# A nanobody against a cyanobacterial phage protein

The target is a phage protein from Cyanophyceae, possibly a single domain of it. Its site combines a strand around Glu43 to Asn48, a helical face spanning roughly Phe53 to Ala72, and the nearby C-terminal tail.

Target sequence: MKIQILTIEATLEKGTFKVVVLVGEKQHKFTMKVESVTVANREVQVTNGDDNFSEVFRFNQIGASDICKLVAKIYNNQVVELPADLGEFYLEKTKSALL

Starting nanobody: QVQLVESGGGLVQAGGSLRLSCAASGSIFSLSGLGWYRQAPGKQRELVAAINRFGYTDYADSVKGRFTISRDNAKNTVYLQMNSLKPGDTAVYYCNLEEFRGFILYDYWGQGTQVTVSS

Predicted complex (target, then binder):
Amino acid sequence: MKIQILTIEATLEKGTFKVVVLVGEKQHKFTMKVESVTVANREVQVTNGDDNFSEVFRFNQIGASDICKLVAKIYNNQVVELPADLGEFYLEKTKSALL
Amino acid sequence: QVQLVESGGGLVQAGGSLRLSCAASGSIFSLSGLGWYRQAPGKQRELVAAINRFGYTDYADSVKGRFTISRDNAKNTVYLQMNSLKPGDTAVYYCNLEEFRGFILYDYWGQGTQVTVSS
Repeated sequence: MKIQILTIEATLEKGTFKVVVLVGEKQHKFTMKVESVTVANREVQVTNGDDNFSEVFRFNQIGASDICKLVAKIYNNQVVELPADLGEFYLEKTKSALL
Repeated sequence: QVQLVESGGGLVQAGGSLRLSCAASGSIFSLSGLGWYRQAPGKQRELVAAINRFGYTDYADSVKGRFTISRDNAKNTVYLQMNSLKPGDTAVYYCNLEEFRGFILYDYWGQGTQVTVSS
């Protein structure tokens, strides 16, 4: 099953993004949020999606993790090339280093 | 609660070597992504090296061939071997741990360790 992240677009709410993902031939739209907190002089960032994100990726934790990583990168002002092919995630050795 | 403790920083002459360690607790380390970032004064924090749970690595262009990231899942420790150090490598180095659970990504950061490379 092919997974491709098409867009990650900032919204008016800081840290909130509209994310469009192609799973097979079907497009899915998610609202995802990044929050940053400081705990005991260290930073913790939390990236999550809406209920639809959890339902769509219920059996694909690697795909869900990769999407969260790309959203977090955009939140942190890192360059992310889109569309991004998350691929046949059990077949692609090099894609998993997308930190 | 996840805790990250960096060690191994210090002062070294150009051309020298250092090995940074980051010991993690409170996480499922073998399922986590790990990285080293650095921040020099007046610059943004930048990725130096990353290693995922499958052992695939990525490096900043400026350190390829000189730095090696590795992980020891039995010791819950990630390492950065830094060889052929240059004054431009001077920075605070931060350990990063990425933990994904319950469809939520958690990014934890250490407090940092100073690396100073003298001419």

All structures and effects on binding here are computed, not measured. Numbering is sequential along each chain, with no antibody scheme. Each variant makes replacements in the incumbent, the best nanobody so far, and is compared with it.

## CDR3 against the helices

What happens with F100N, in CDR3?

Prediction: affinity decreases sharply in the model. Binder Phe100 lies across target Gln61, Ala64, Ser65 and Cys68. Asparagine hydrogen-bonds to Ser65 but gives up the others, and the pose shifts. A polar bond seems a poor trade for broad nonpolar coverage.

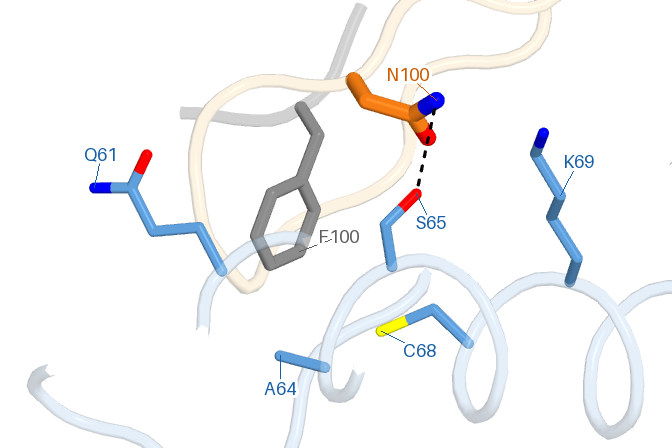
F100N beside target Gln61, Ala64, Ser65 and Cys68, with the old side chain gray, the new orange and target residues blue. Only one of the repeated predictions is pictured each time, with dashes for its possible hydrogen bonds; a bond that most other predictions lack is treated as absent in the text.

And F103T, further along the loop?

Prediction: this is expected to hurt badly. Binder Phe103 rests against target Ser54, Phe57, Arg58 and Ala64. With threonine, no reliable pose emerges, perhaps because it is too short to fill that space.

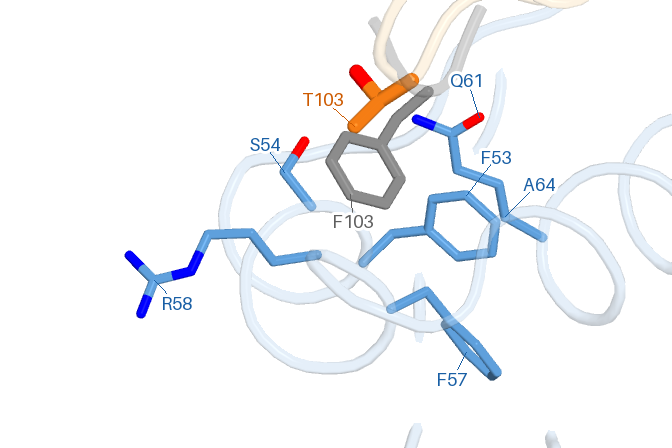
F103T near target Ser54, Phe57, Arg58 and Ala64.

## CDR3 and the neighbouring loops

How do F54W, F100L, L105I and D107P fare together?

Prediction: the variant underperforms severely in silico and finds no dependable placement. Binder Leu105 and Asp107 ordinarily pair their backbones with target Thr47 and Gln45. Proline lacks the amide hydrogen used in strand pairing, although any of the replacements could contribute.

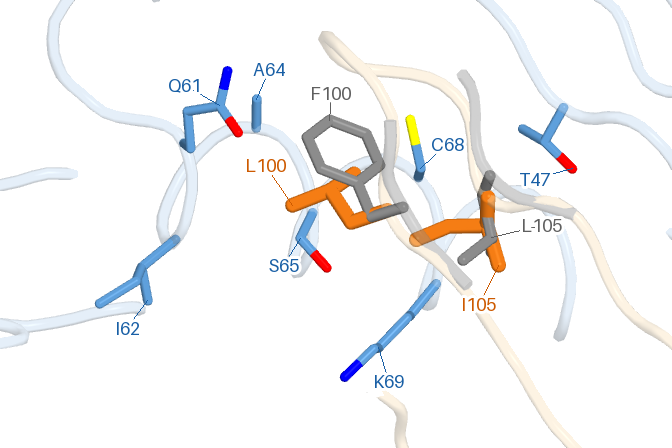
L105I and F100L overlaid on the incumbent's pose, near target Thr47, Ala64 and Cys68.

What about I28T, Y56G, F103P and L105E?

Prediction: they are expected to impair binding greatly, leaving the pose uncertain. The ring at binder position 103 disappears, and a charge replaces the leucine lying against target Cys68 and Lys69. Neither change can be blamed alone.

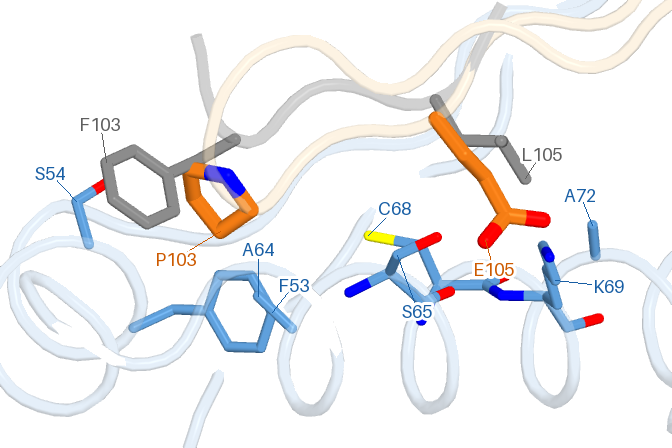
F103P and L105E overlaid on the incumbent's pose, near target Ser54, Cys68 and Lys69.

Where does pairing L34V with F103S lead?

Prediction: to a steep fall in computed affinity. Binder position 34 makes no lasting contact either way. Ser103 only grazes target Thr47, Asn48 and Ser54, the nanobody moves, and its Phe100 leaves target Gln61. Losing the ring is the likelier cause.

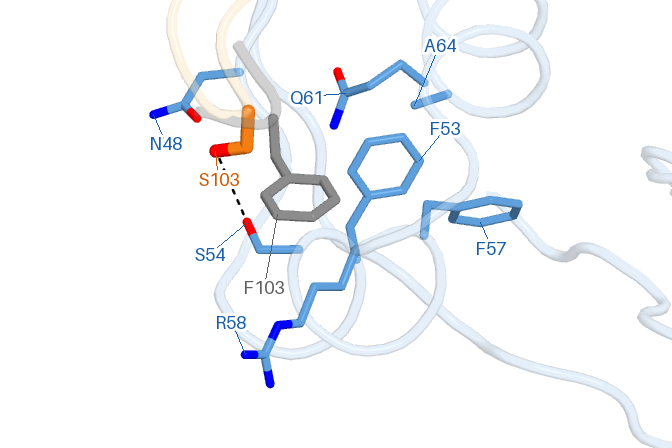
F103S near target Asn48, Ser54, Phe57 and Arg58.

Suppose we combine L34V, E98Y, F100N and Y108Q?

Prediction: modelled binding diminishes drastically, with no trustworthy pose. Besides repeating F100N, this removes binder Glu98's salt bridge to target Lys69 and the ring covering target Val44. Their separate costs are unknown.

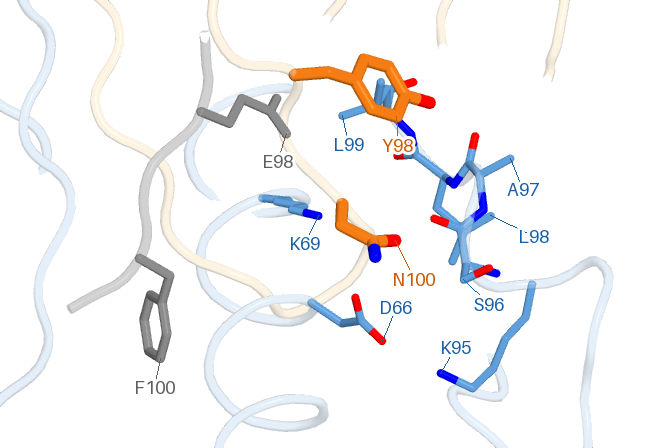
F100N and E98Y overlaid on the incumbent's pose, near target Asp66, Lys69 and Leu99.

What does L105V do alone?

Prediction: it is expected to hurt greatly, and the complex cannot be placed with confidence. Valine is still hydrophobic, but it is shorter and branches close to the backbone. It may fail to reach target Cys68 and Lys69.

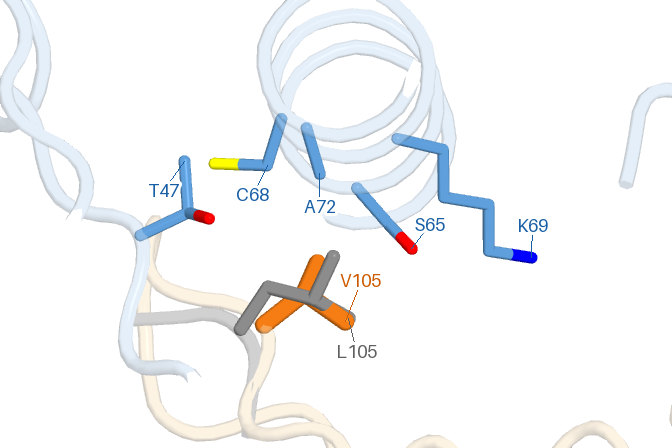
L105V overlaid on the incumbent's pose, near target Thr47, Cys68 and Lys69.

How does the set L34I, R53D, F100N and F103Y compare?

Prediction: it underperforms by a wide margin in silico, again without a credible pose. Both binder phenylalanines on the helical face become more polar. F100N alone is already costly, so we learn little about the rest.

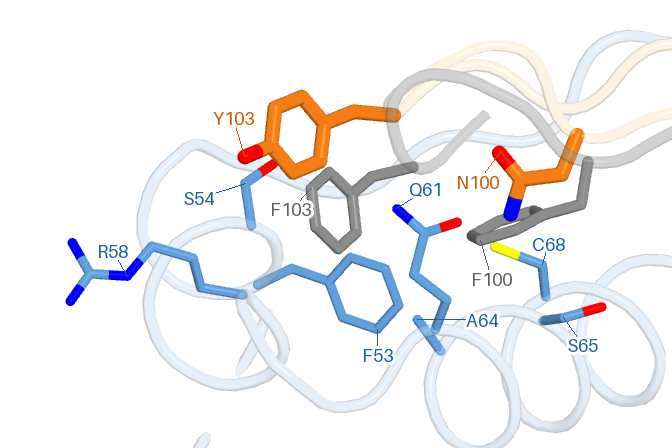
F103Y and F100N overlaid on the incumbent's pose, near target Arg58, Gln61 and Ser65.

## Between the helical face and the strand

What follows from L105W?

Prediction: computed affinity increases, and this variant becomes the incumbent. Tryptophan keeps the backbone bond to target Thr47 and the contacts with Cys68 and Lys69, while also leaning on Thr47. Its greater reach may explain the gain. Elsewhere, binder Asp58 picks up target Leu98, while binder Phe103 and Ile104 loosen from target Ser54 and Asn48.

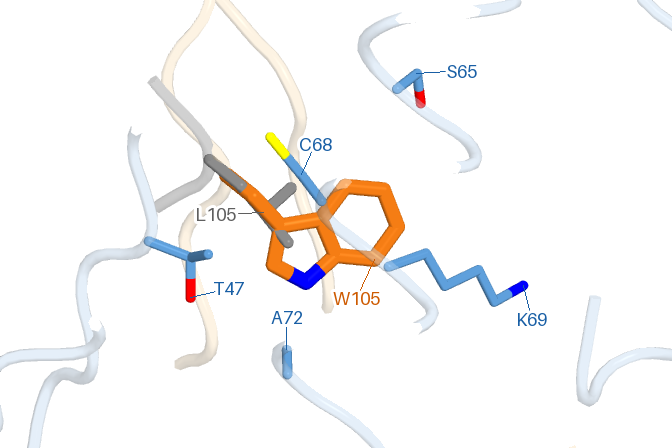
L105W among target Thr47, Cys68, Lys69 and Ala72.

What should we expect of F100M?

Prediction: it is expected to diminish binding. Methionine retains target Ala64 and Ser65 but loses Gln61. A flexible nonpolar chain seems only a partial substitute for a flat ring.

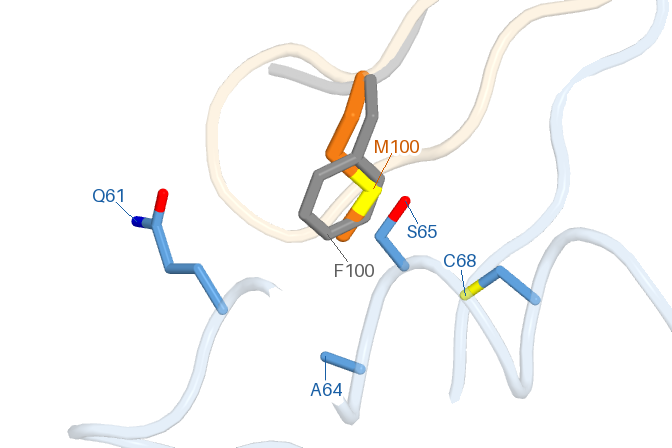
F100M facing target Gln61, Ala64 and Ser65.

Now, what of N52Y, Y56F, F103Y and I104T?

Prediction: together they are predicted to impair binding severely. Binder Tyr103 hydrogen-bonds to the backbone of target Arg58, and binder Thr104 to target Asn48. However, position 103 loses target Phe57, and CDR2 gives up contacts with target Lys95, Ala97 and Leu98. New hydrogen bonds do not guarantee a better interface.

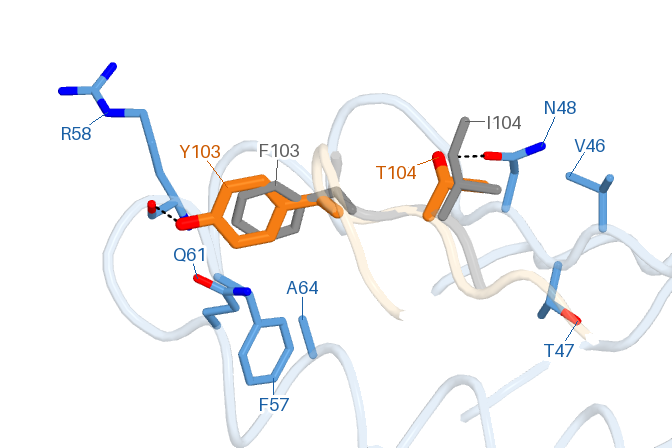
F103Y and I104T near target Asn48, Phe57 and Arg58.

How does F100R behave?

Prediction: modelled affinity decreases steeply. Like asparagine, arginine hydrogen-bonds to target Ser65, abandons Gln61 and Ala64, and shifts the pose. Length apparently cannot replace a nonpolar face here.

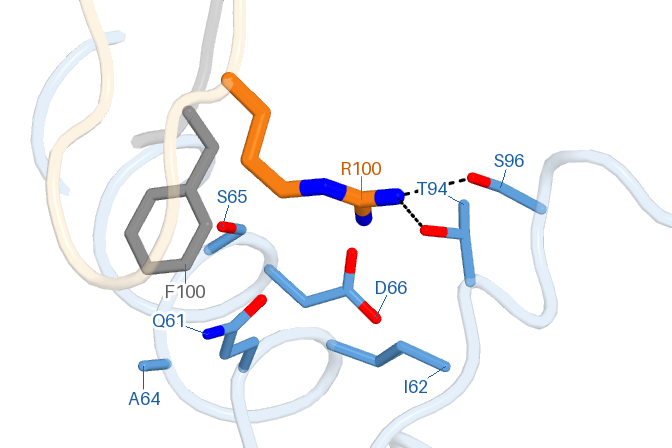
F100R near target Gln61, Ala64, Ser65 and Asp66.

What is the net effect of Y56F, D58N, W105L and D107S?

Prediction: computed affinity is essentially unchanged, so the incumbent stays. Binder Asn58 loses the aspartate's hydrogen bonds to target Ser96, Ala97 and Leu98, while binder Ile104 regains target Asn48. Positions 105 and 107 keep their backbone bonds to target Thr47 and Gln45. The changes may be minor or may cancel.

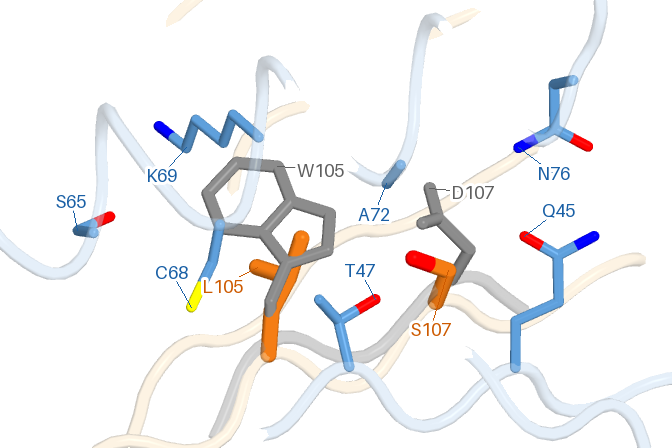
W105L and D107S beside target Gln45, Thr47 and Cys68.

What do I104T and D107I do as a pair?

Prediction: they are expected to boost binding, and both enter the incumbent. Where binder Ile104 merely brushed the strand, threonine sits against target Asn48 and hydrogen-bonds to it. Binder Ile107 preserves the pairing with target Gln45, and isoleucine generally suits strands. Either could be responsible, even as contacts from binder Asp58 to target Leu98 and binder Trp105 to target Thr47's side fade.

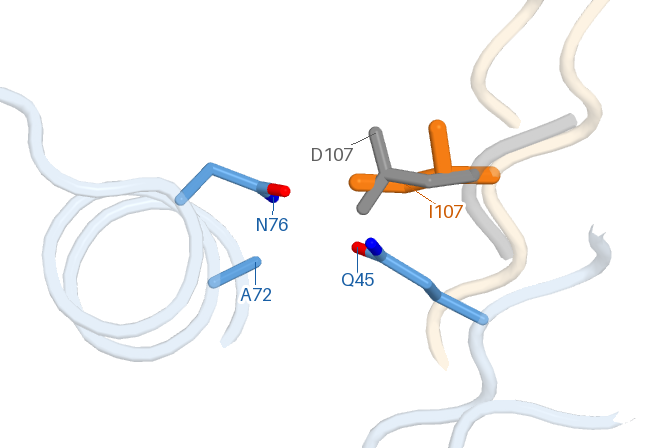
D107I near target Gln45, Ala72 and Asn76.

## CDR2 alongside CDR3

Where do N52S, T57I, F103L and Y108N leave us?

Prediction: the variant underperforms in silico. Binder Leu103 touches target Ser54 and Arg58 but loses Phe57, Gln61 and Ala64. Binder Asn108 still meets target Val44, and neither CDR2 replacement engages the target. Reduced coverage at 103 is a plausible, unisolated cause.

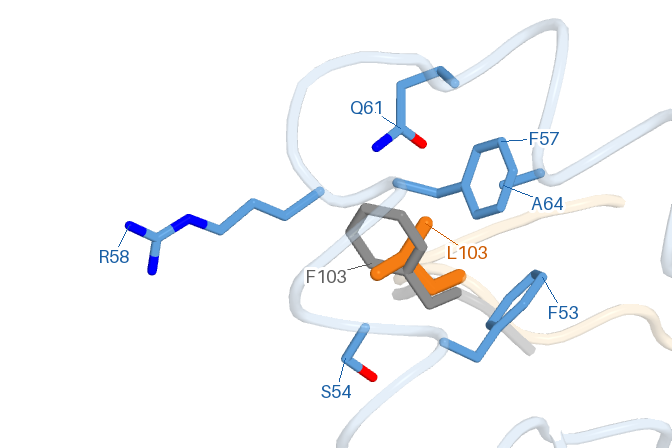
F103L near target Ser54, Phe57, Arg58 and Ala64.

And F54Y, F103W, T104N and I107L?

Prediction: this combination is expected to hurt. Yet binder Trp103 retains the phenylalanine's partners, Asn104 still bonds to target Asn48, and Tyr54 and Leu107 add packing against target Leu91 and Gln45. The contacts do not explain the decline.

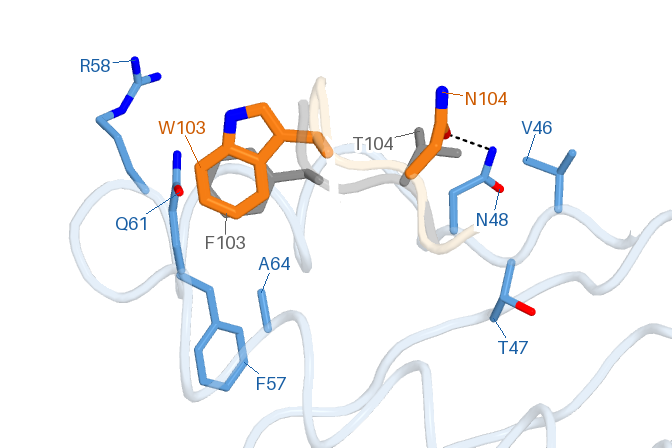
F103W and T104N near target Asn48, Phe57 and Arg58.

What comes of L31S, R53E, Y56I and W105L?

Prediction: they are predicted to improve binding, and all are carried forward. Binder Ile56 settles against target Lys95, where tyrosine only skimmed Thr94, and framework Tyr37 gains target Gln78. Binder Leu105 keeps target Thr47, Cys68 and Lys69 but drops Ser65. Positions 31 and 53 make no persistent contact. No single replacement can take the credit.

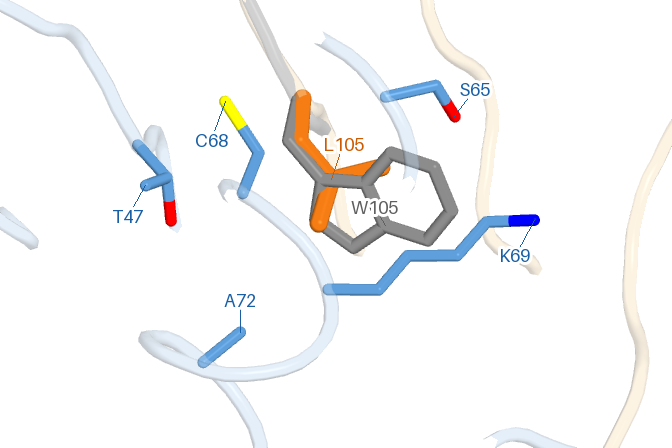
W105L among target Thr47, Ser65, Cys68 and Lys69.

## The whole interface

That variant is the best overall, far outperforming the start in silico with a confidently modelled interface. It carries L31S, R53E, Y56I, I104T and D107I, with position 105 back to leucine.

Final nanobody: QVQLVESGGGLVQAGGSLRLSCAASGSIFSSSGLGWYRQAPGKQRELVAAINEFGITDYADSVKGRFTISRDNAKNTVYLQMNSLKPGDTAVYYCNLEEFRGFTLYIYWGQGTQVTVSS

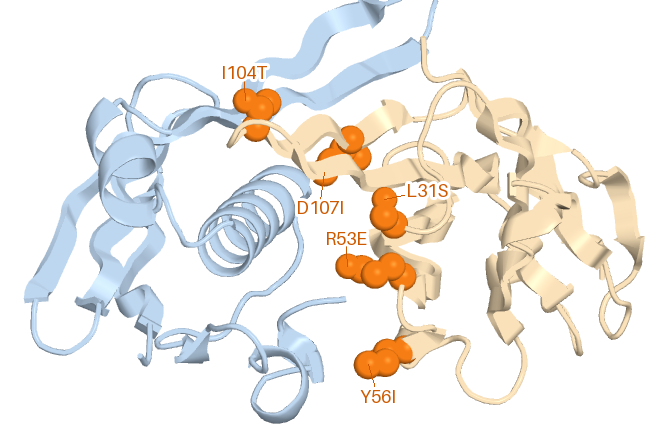
The final complex, with the target pale blue, the binder pale orange and side chains that differ from the start as orange spheres.

What does this target want? The predictions favor phenylalanines at binder positions 100 and 103, covering the target's helical face from Phe57 to Cys68. At binder position 105 they favor leucine or tryptophan, long enough to reach target Cys68 and Lys69.

They also favor an extended binder strand, with positions 105, 107 and 109 backbone-bonded to target Thr47, Gln45 and Glu43. Binder Tyr106 and Tyr108 cover target Val46 and Val44, and binder Arg45 forms a salt bridge with target Glu43, though these are never tested alone. Binder Thr104, bonding to target Asn48, and Ile107 are supported as a pair, and Ile56 only within a group.

The predictions argue against polar or flexible substitutes at binder position 100, small side chains at 103 and valine at 105. Proline in the paired strand is also suspect.